# Designing a minibinder for a Verrucomicrobiota L,D-TPase domain protein

The target is an L,D-TPase catalytic domain-containing protein from Verrucomicrobiota.

Target sequence: MFDIRYRFLGAVLLAGWLGACAPQGDSPHSRISVYSTAYLTDDNQVVYAVNSGARPKPTPKPSQEWTWTGDGVLGAPSVTIDLGSQTATFFKGNQPVGKSPVSTGREGFGTPTGSFKITQKNKNHVSNLYGDFVDGEGNVVKANVALGRDKCPAGARFRGAPMPYFMRIHGAVGMHAGYLPGYPASHGCIRMPRGAAQRFFENAPVGTTVRVVH

Starting binder: MLSEKEKAEKLKELFSDLDEIIYAIYELIEKPKSKEEYEKLLKELLEKIEEVYKKYPKDIAEVAIRIIIRNLKLEQTKKSEKLAEIVKKKFGVK

In silico complex, binder last:
Amino acid sequence: MFDIRYRFLGAVLLAGWLGACAPQGDSPHSRISVYSTAYLTDDNQVVYAVNSGARPKPTPKPSQEWTWTGDGVLGAPSVTIDLGSQTATFFKGNQPVGKSPVSTGREGFGTPTGSFKITQKNKNHVSNLYGDFVDGEGNVVKANVALGRDKCPAGARFRGAPMPYFMRIHGAVGMHAGYLPGYPASHGCIRMPRGAAQRFFENAPVGTTVRVVH
Amino acid sequence: MLSEKEKAEKLKELFSDLDEIIYAIYELIEKPKSKEEYEKLLKELLEKIEEVYKKYPKDIAEVAIRIIIRNLKLEQTKKSEKLAEIVKKKFGVK
Repeated sequence: MFDIRYRFLGAVLLAGWLGACAPQGDSPHSRISVYSTAYLTDDNQVVYAVNSGARPKPTPKPSQEWTWTGDGVLGAPSVTIDLGSQTATFFKGNQPVGKSPVSTGREGFGTPTGSFKITQKNKNHVSNLYGDFVDGEGNVVKANVALGRDKCPAGARFRGAPMPYFMRIHGAVGMHAGYLPGYPASHGCIRMPRGAAQRFFENAPVGTTVRVVH
Repeated sequence: MLSEKEKAEKLKELFSDLDEIIYAIYELIEKPKSKEEYEKLLKELLEKIEEVYKKYPKDIAEVAIRIIIRNLKLEQTKKSEKLAEIVKKKFGVK
């Protein structure tokens, strides 16, 4: 589980169980601290709440679909990840040919901004840093752990999170297929619908520029 | 009712369960070579979703179902749209 999710469940019904914490705001923001309570957004997406008292500005709603029109289009590939809109756009030359919702790192675990290049690709990547501790029967003993920070309990073992269509851009951060809770939820990785991740993977060789912007 | 700390811990568990479900969805979309294999994987997926639904308090479980439905729709295939409707009807989520 590269995207350590203990800070994020893509949707949690807030009215029923968040009544013990705080009322659901109209538009919970993508800014998320290391301490969080989940909310549903107005479009039934789950976000981690940040610490008490801070109410970030409303976030744009992510796209409800991905598109690809890049087959047969010429031009050097590049990708732009917009953290504010939680959208990835694939370009060939100056022409946008792919658009996808994403779920990136929450505030405090941010997906870094800047201009990067894809340095590594692995269709069947498995994280050796993020995942779960499981018992001998495969039951999760402790979810959303990071090796080097969380200690494995006696009798448990580490199970790394799968990251299909992984495209590394910076350190441990990359783009990959995974579920989208509808809001930024990861420890920095850029999660995409499988079909979009596959299209990006097939059309972005190592060396492709990836710009991450606000 | 759960405290904020207890909600955070349950959400970590739920996120791990959702990862397993999404990867089972990927298998169901990509792997089957026959109708029989598809139906076997579909049954296993629905059983896993039901296990997750029963594991959590009702409000959290309903949110998990909505995330599953959203991500089935994001597959953008006829199979995944049909499965999204099956899940929506089975668990009574709007």

Every binding verdict here comes from scoring the interface of a predicted structure, so neither structures nor outcomes are measured.

1. What happens with phenylalanine in place of the binder's Gln76? This loop glutamine rests against target Glu65 and Trp66, hydrogen-bonding to the latter's backbone. Result: The mutant is predicted to bind far more weakly, and the starting design remains the incumbent. No reliable binding position emerges, plausibly because phenylalanine's side chain cannot supply that hydrogen bond.

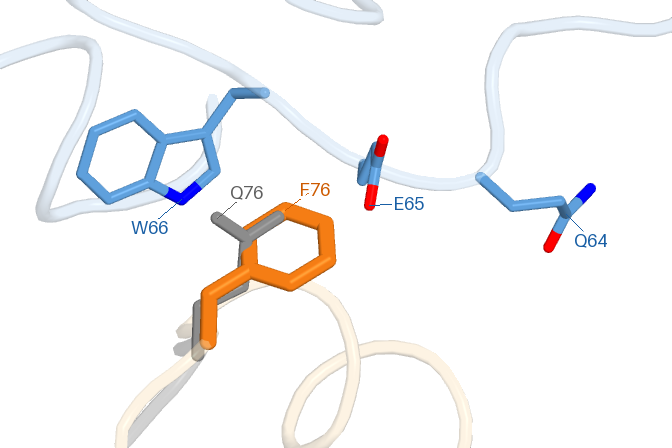
Phenylalanine (orange) in place of Gln76 (gray), overlaid on the earlier pose beside target Gln64, Glu65 and Trp66 (blue). These views use one predicted model apiece and draw its polar contacts as dashes; only those that persist from model to model count as bonds in the text.

2. What about leucine in place of Lys12 and aspartate in place of Glu62? Lys12, on the binder's first helix, grazes target Ala143 and Asn144; Glu62, on the third, has no lasting contact. Result: Predicted binding is weaker, so both are dropped. The binder shifts, and neither new residue engages the target steadily, leaving the loss largely unexplained.

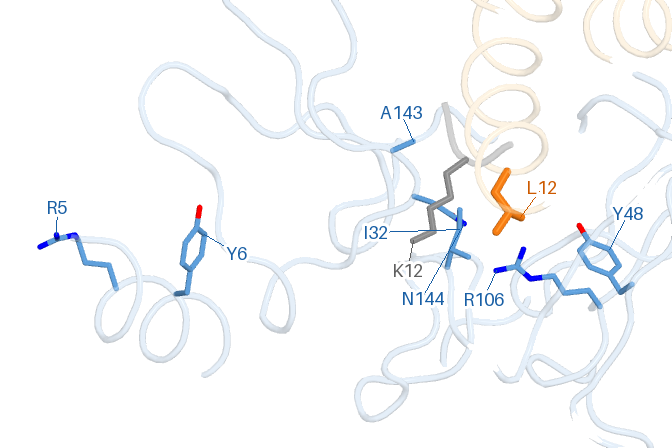
Leucine in place of Lys12, with target Arg106, Ala143 and Asn144.

3. How does tryptophan in place of Tyr26 fare? This first-helix tyrosine lies against target Pro164, Ala177 and Arg194 and hydrogen-bonds to Gly178's backbone. Result: Predicted to bind more tightly, this mutant becomes the incumbent. Tryptophan touches all four residues without that bond, suggesting that a broader ring matters more here. The binder also moves, and its Phe15 backbone gains a hydrogen bond to target Tyr179.

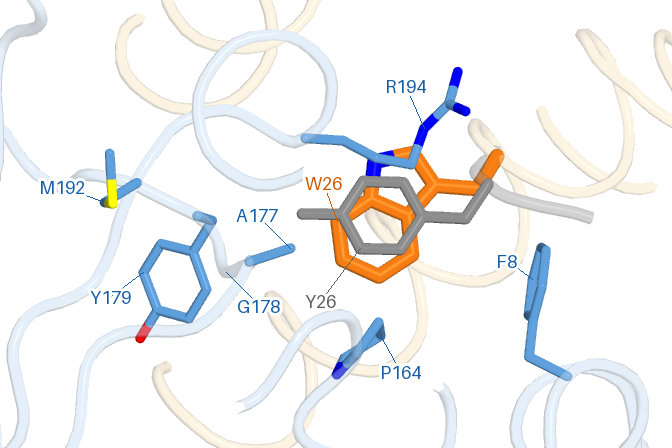
Tryptophan in place of Tyr26, with target Pro164, Ala177, Gly178 and Arg194.

4. What comes of glutamine in place of Lys12 and tryptophan in place of Ile22? Lys12 skims target Ala143 and Asn144, while Ile22, along the same helix, meets target Tyr179. Result: The pair is predicted to bind more weakly and is discarded. Gln12 reaches target Arg7 and Trp22 still meets Tyr179, but binder Ser16 and Asp19 lose target Asp132 and Tyr179, respectively. The bulky ring may displace the helix.

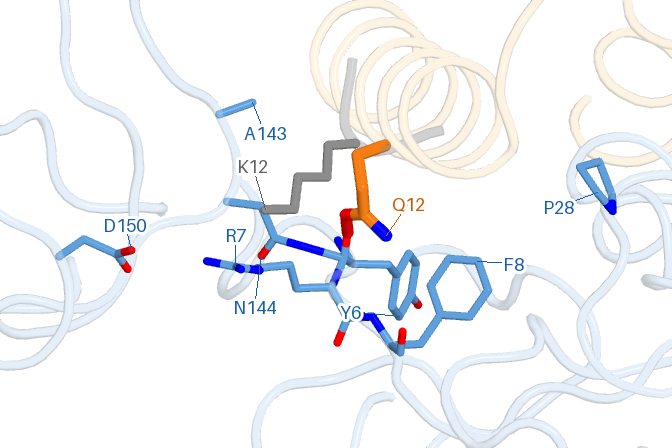
Glutamine in place of Lys12, with target Arg7, Ala143 and Asn144.

5. How about arginine in place of both Lys12 and Glu30? On the first helix, Lys12 brushes target Ala143 and Asn144, and Glu30 forms a salt bridge with target Arg194. Result: The incumbent stays, as modelled binding weakens. Arg12 contacts target Asn144 but sits near target Arg149, and Arg30 only grazes Arg194. Repulsion between positive charges could hurt at either site.

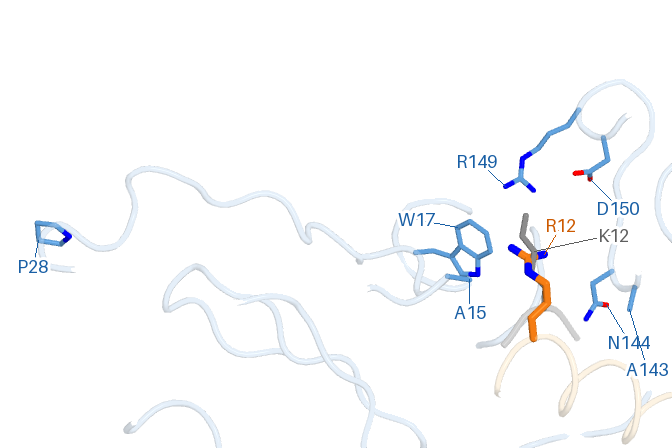
Arginine in place of Lys12, with target Asn144 and Arg149.

6. What does serine in place of Arg66 do? This third-helix arginine lightly touches target Asp42 and Asn44. Result: The mutant is predicted to bind more weakly and is set aside. The pose changes and serine finds no steady partner, so the arginine may offer a useful attraction to Asp42.

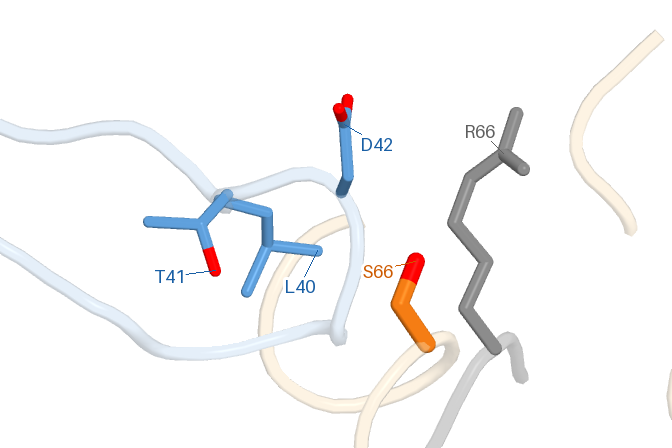
Serine in place of Arg66, with target Leu40, Thr41 and Asp42.

7. What follows from glutamine in place of Glu30 and lysine in place of Gln76? Glu30 pairs with target Arg194; Gln76 contacts target Glu65 and bonds to Trp66's backbone. Result: Predicted binding is far weaker, and neither is kept. The binder cannot be placed with confidence. Losing the salt bridge, the backbone bond or both could be responsible.

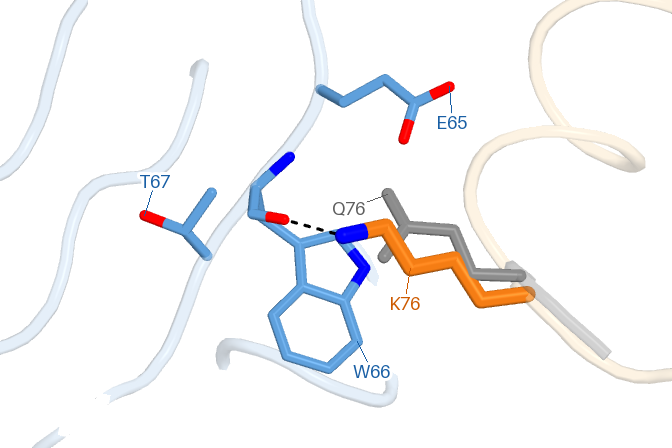
Lysine in place of Gln76, with target Glu65, Trp66 and Thr67.

8. What about glutamate in place of Lys12 and histidine in place of Phe15? Lys12 grazes target Ala143 and Asn144, while Phe15's backbone hydrogen-bonds to target Tyr179. Result: This mutant is predicted to bind more tightly and takes over as incumbent. In a shifted pose, Glu12 forms a salt bridge with target Arg106 and a hydrogen bond with Asn144, while His15 hydrogen-bonds to Tyr179. Better charge matching probably helps, though either replacement could drive the gain.

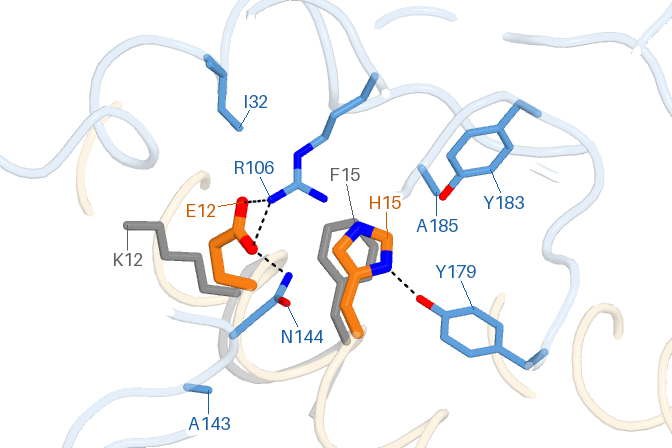
Glutamate in place of Lys12 and histidine in place of Phe15, with target Arg106, Asn144 and Tyr179.

9. How do arginine in place of Glu4 and tyrosine in place of His15 fare? On the first helix, Glu4 skims target Ser33 and His15 bonds to target Tyr179. Result: Predicted binding is about the same, so the incumbent stands. Arg4 meets target Tyr39, and Tyr15 touches Tyr179 while hydrogen-bonding to target Tyr48 and Tyr183. However, binder Arg70 loses its bond to target Gln64; gains and losses may cancel.

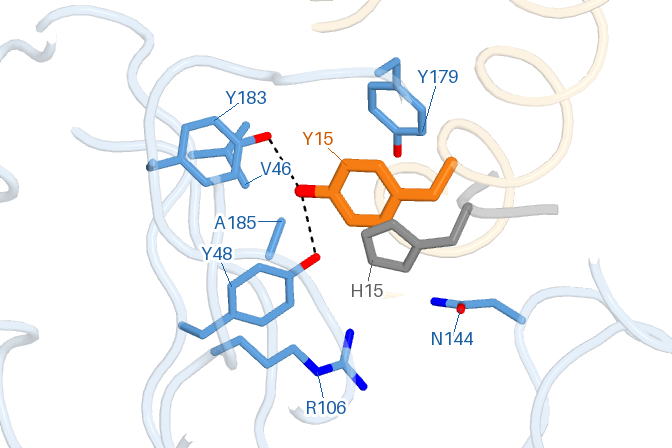
Tyrosine in place of His15, with target Tyr48, Tyr179 and Tyr183.

10. What does aspartate in place of Trp26 do? The tryptophan covers target Pro164, Ala177, Gly178 and Arg194. Result: The mutant is predicted to bind far more weakly, so tryptophan stays. Aspartate reaches only Arg194. A small charged group apparently cannot substitute for a ring on this mostly nonpolar patch, even beside an arginine.

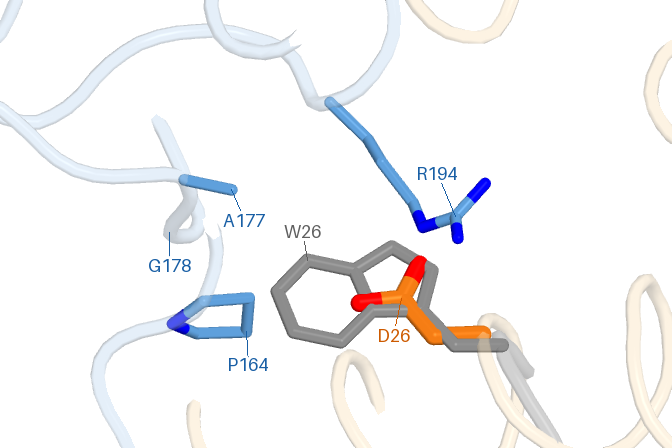
Aspartate in place of Trp26, with target Pro164, Ala177, Gly178 and Arg194.

11. What happens with isoleucine in place of Glu44 and arginine in place of Glu75? Glu44, on the second helix, has no steady target partner; Glu75, on the third, brushes target Arg194. Result: Both are rejected, with much weaker predicted binding. No dependable pose appears. Repulsion between Arg75 and Arg194 is a reasonable guess, though the isoleucine may contribute.

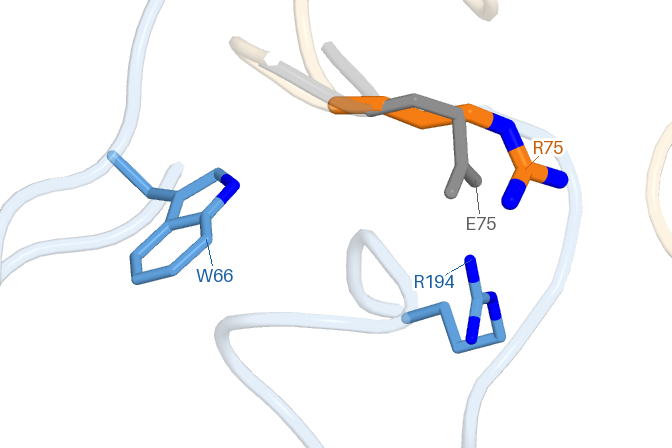
Arginine in place of Glu75, overlaid on the earlier pose beside target Trp66 and Arg194.

12. How about isoleucine in place of Arg70? This third-helix arginine hydrogen-bonds to target Gln64 and the backbones of Ser63 and Leu180. Result: Predicted to bind far more weakly, the mutant is dropped. Its placement is uncertain, probably because a short hydrocarbon side chain cannot make those bonds.

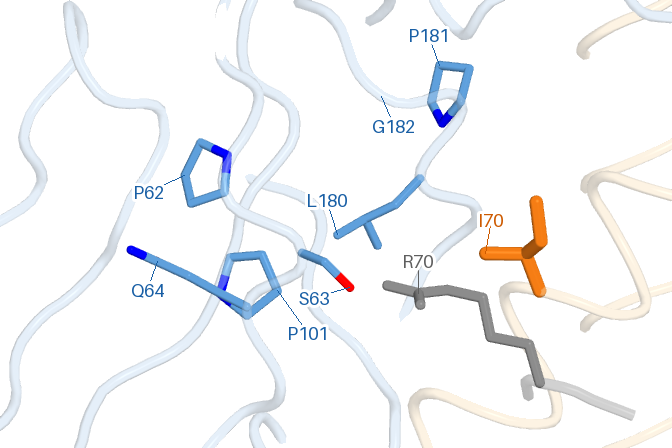
Isoleucine in place of Arg70, with target Ser63, Gln64 and Leu180.

13. What comes of valine in place of Ile22 and phenylalanine in place of Tyr23? These first-helix neighbours touch target Tyr179 and Pro162, respectively. Result: The mutant is predicted to bind more tightly and becomes the incumbent. Val22 keeps Tyr179, while Phe23 nestles among target Arg5, Phe8, Pro162 and Pro164. The binder resettles: its Asp19 gains a salt bridge to Arg5, though its Trp26 leaves Pro164 and its Arg70 loses the bond to target Gln64. Trimming both side chains may allow a closer fit, but their effects cannot be separated.

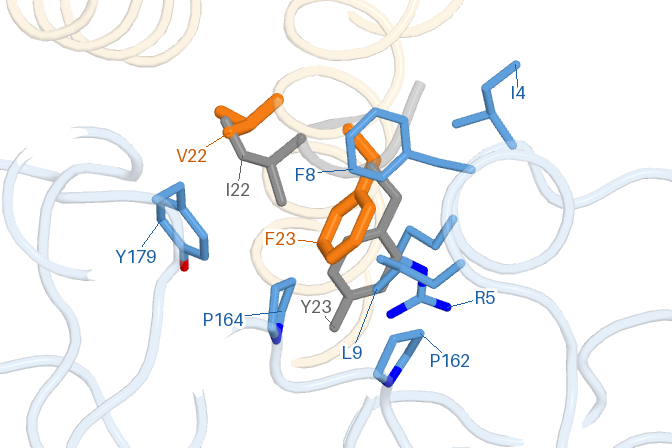
Valine in place of Ile22 and phenylalanine in place of Tyr23, with target Arg5, Phe8, Pro162, Pro164 and Tyr179.

14. What about tyrosine in place of Lys7 and tryptophan in place of His15? First-helix Lys7 has no lasting contact, while His15 leans on and hydrogen-bonds to target Tyr179. Result: Modelled binding is far weaker, leaving the incumbent unchanged. Tyr7 grazes target Thr37, Trp15 meets target Tyr183 instead of Tyr179, and binder Asp19 loses target Arg5. The larger ring may push the helix out of position.

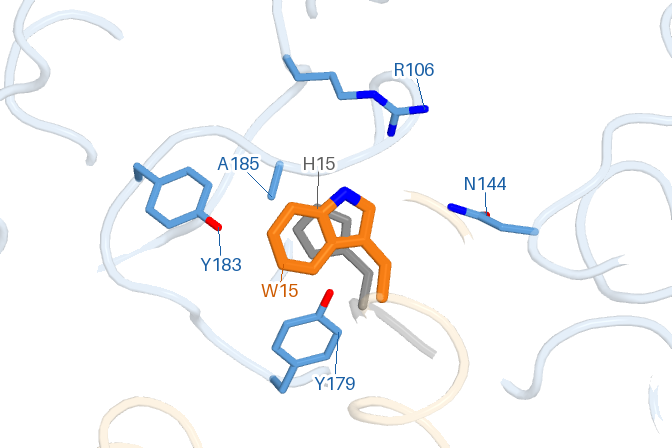
Tryptophan in place of His15, with target Tyr179 and Tyr183.

15. How do proline in place of Asp59 and leucine in place of Arg70 fare? Third-helix Asp59 has no steady target contact; Arg70 bonds to the backbones of target Ser63 and Leu180 and touches Gly182. Result: The pair is predicted to bind far more weakly and is not kept. Pro59 stays unengaged, Leu70 merely rests on target Gln64, and binder Asp19 loses target Arg5. The missing arginine bonds probably matter, as with isoleucine, although proline could also disturb the helix.

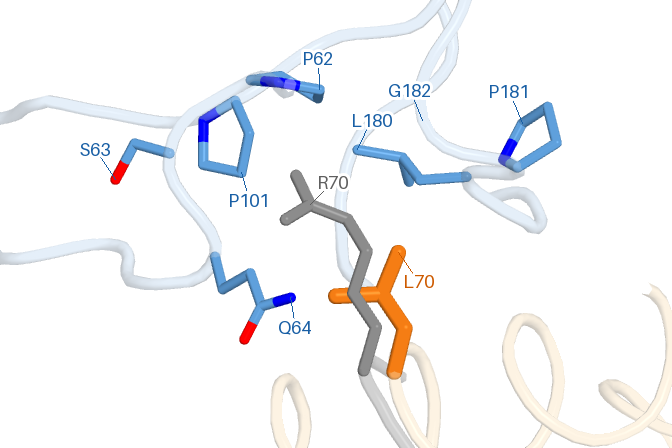
Leucine in place of Arg70, with target Ser63, Gln64, Leu180 and Gly182.

The best design is mutant 13, which carries Glu12, His15, Val22, Phe23 and Trp26 and is predicted to bind far more tightly than the start, through a confidently modelled interface.

Final binder: MLSEKEKAEKLEELHSDLDEIVFAIWELIEKPKSKEEYEKLLKELLEKIEEVYKKYPKDIAEVAIRIIIRNLKLEQTKKSEKLAEIVKKKFGVK

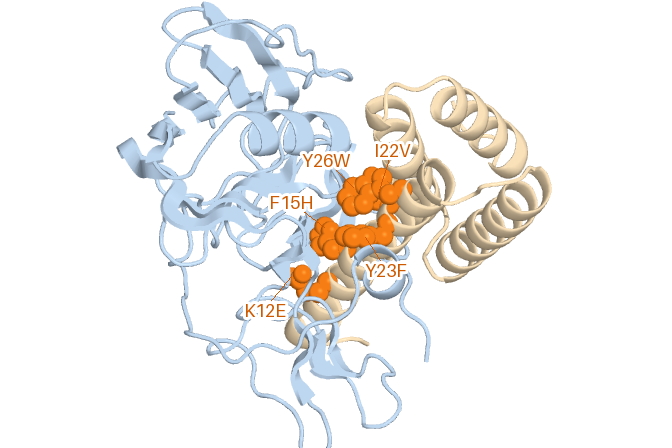
The final complex, with the target pale blue, the binder pale orange and the replaced side chains as orange spheres.

What does this target want? On the binder's first helix, the predictions favor a broad aromatic at position 26, against target Ala177, Gly178 and Arg194. They also favor valine and phenylalanine at 22 and 23, facing target Tyr179 and the Pro162 patch, and glutamate and histidine at 12 and 15, facing target Arg106 and Tyr179. Those four replacements are supported only as pairs.

Elsewhere on the binder, the predictions favor keeping Arg70 and Gln76 for hydrogen bonds to the target's backbone, along with Arg66 and the acids at 30 and 75 beside target Arg194. They disfavor a small acid at 26 and hydrophobic replacements at 70 or 76. Paired replacements also caution, less directly, against tryptophan at 15 or 22 and positive charge at 12, 30 or 75.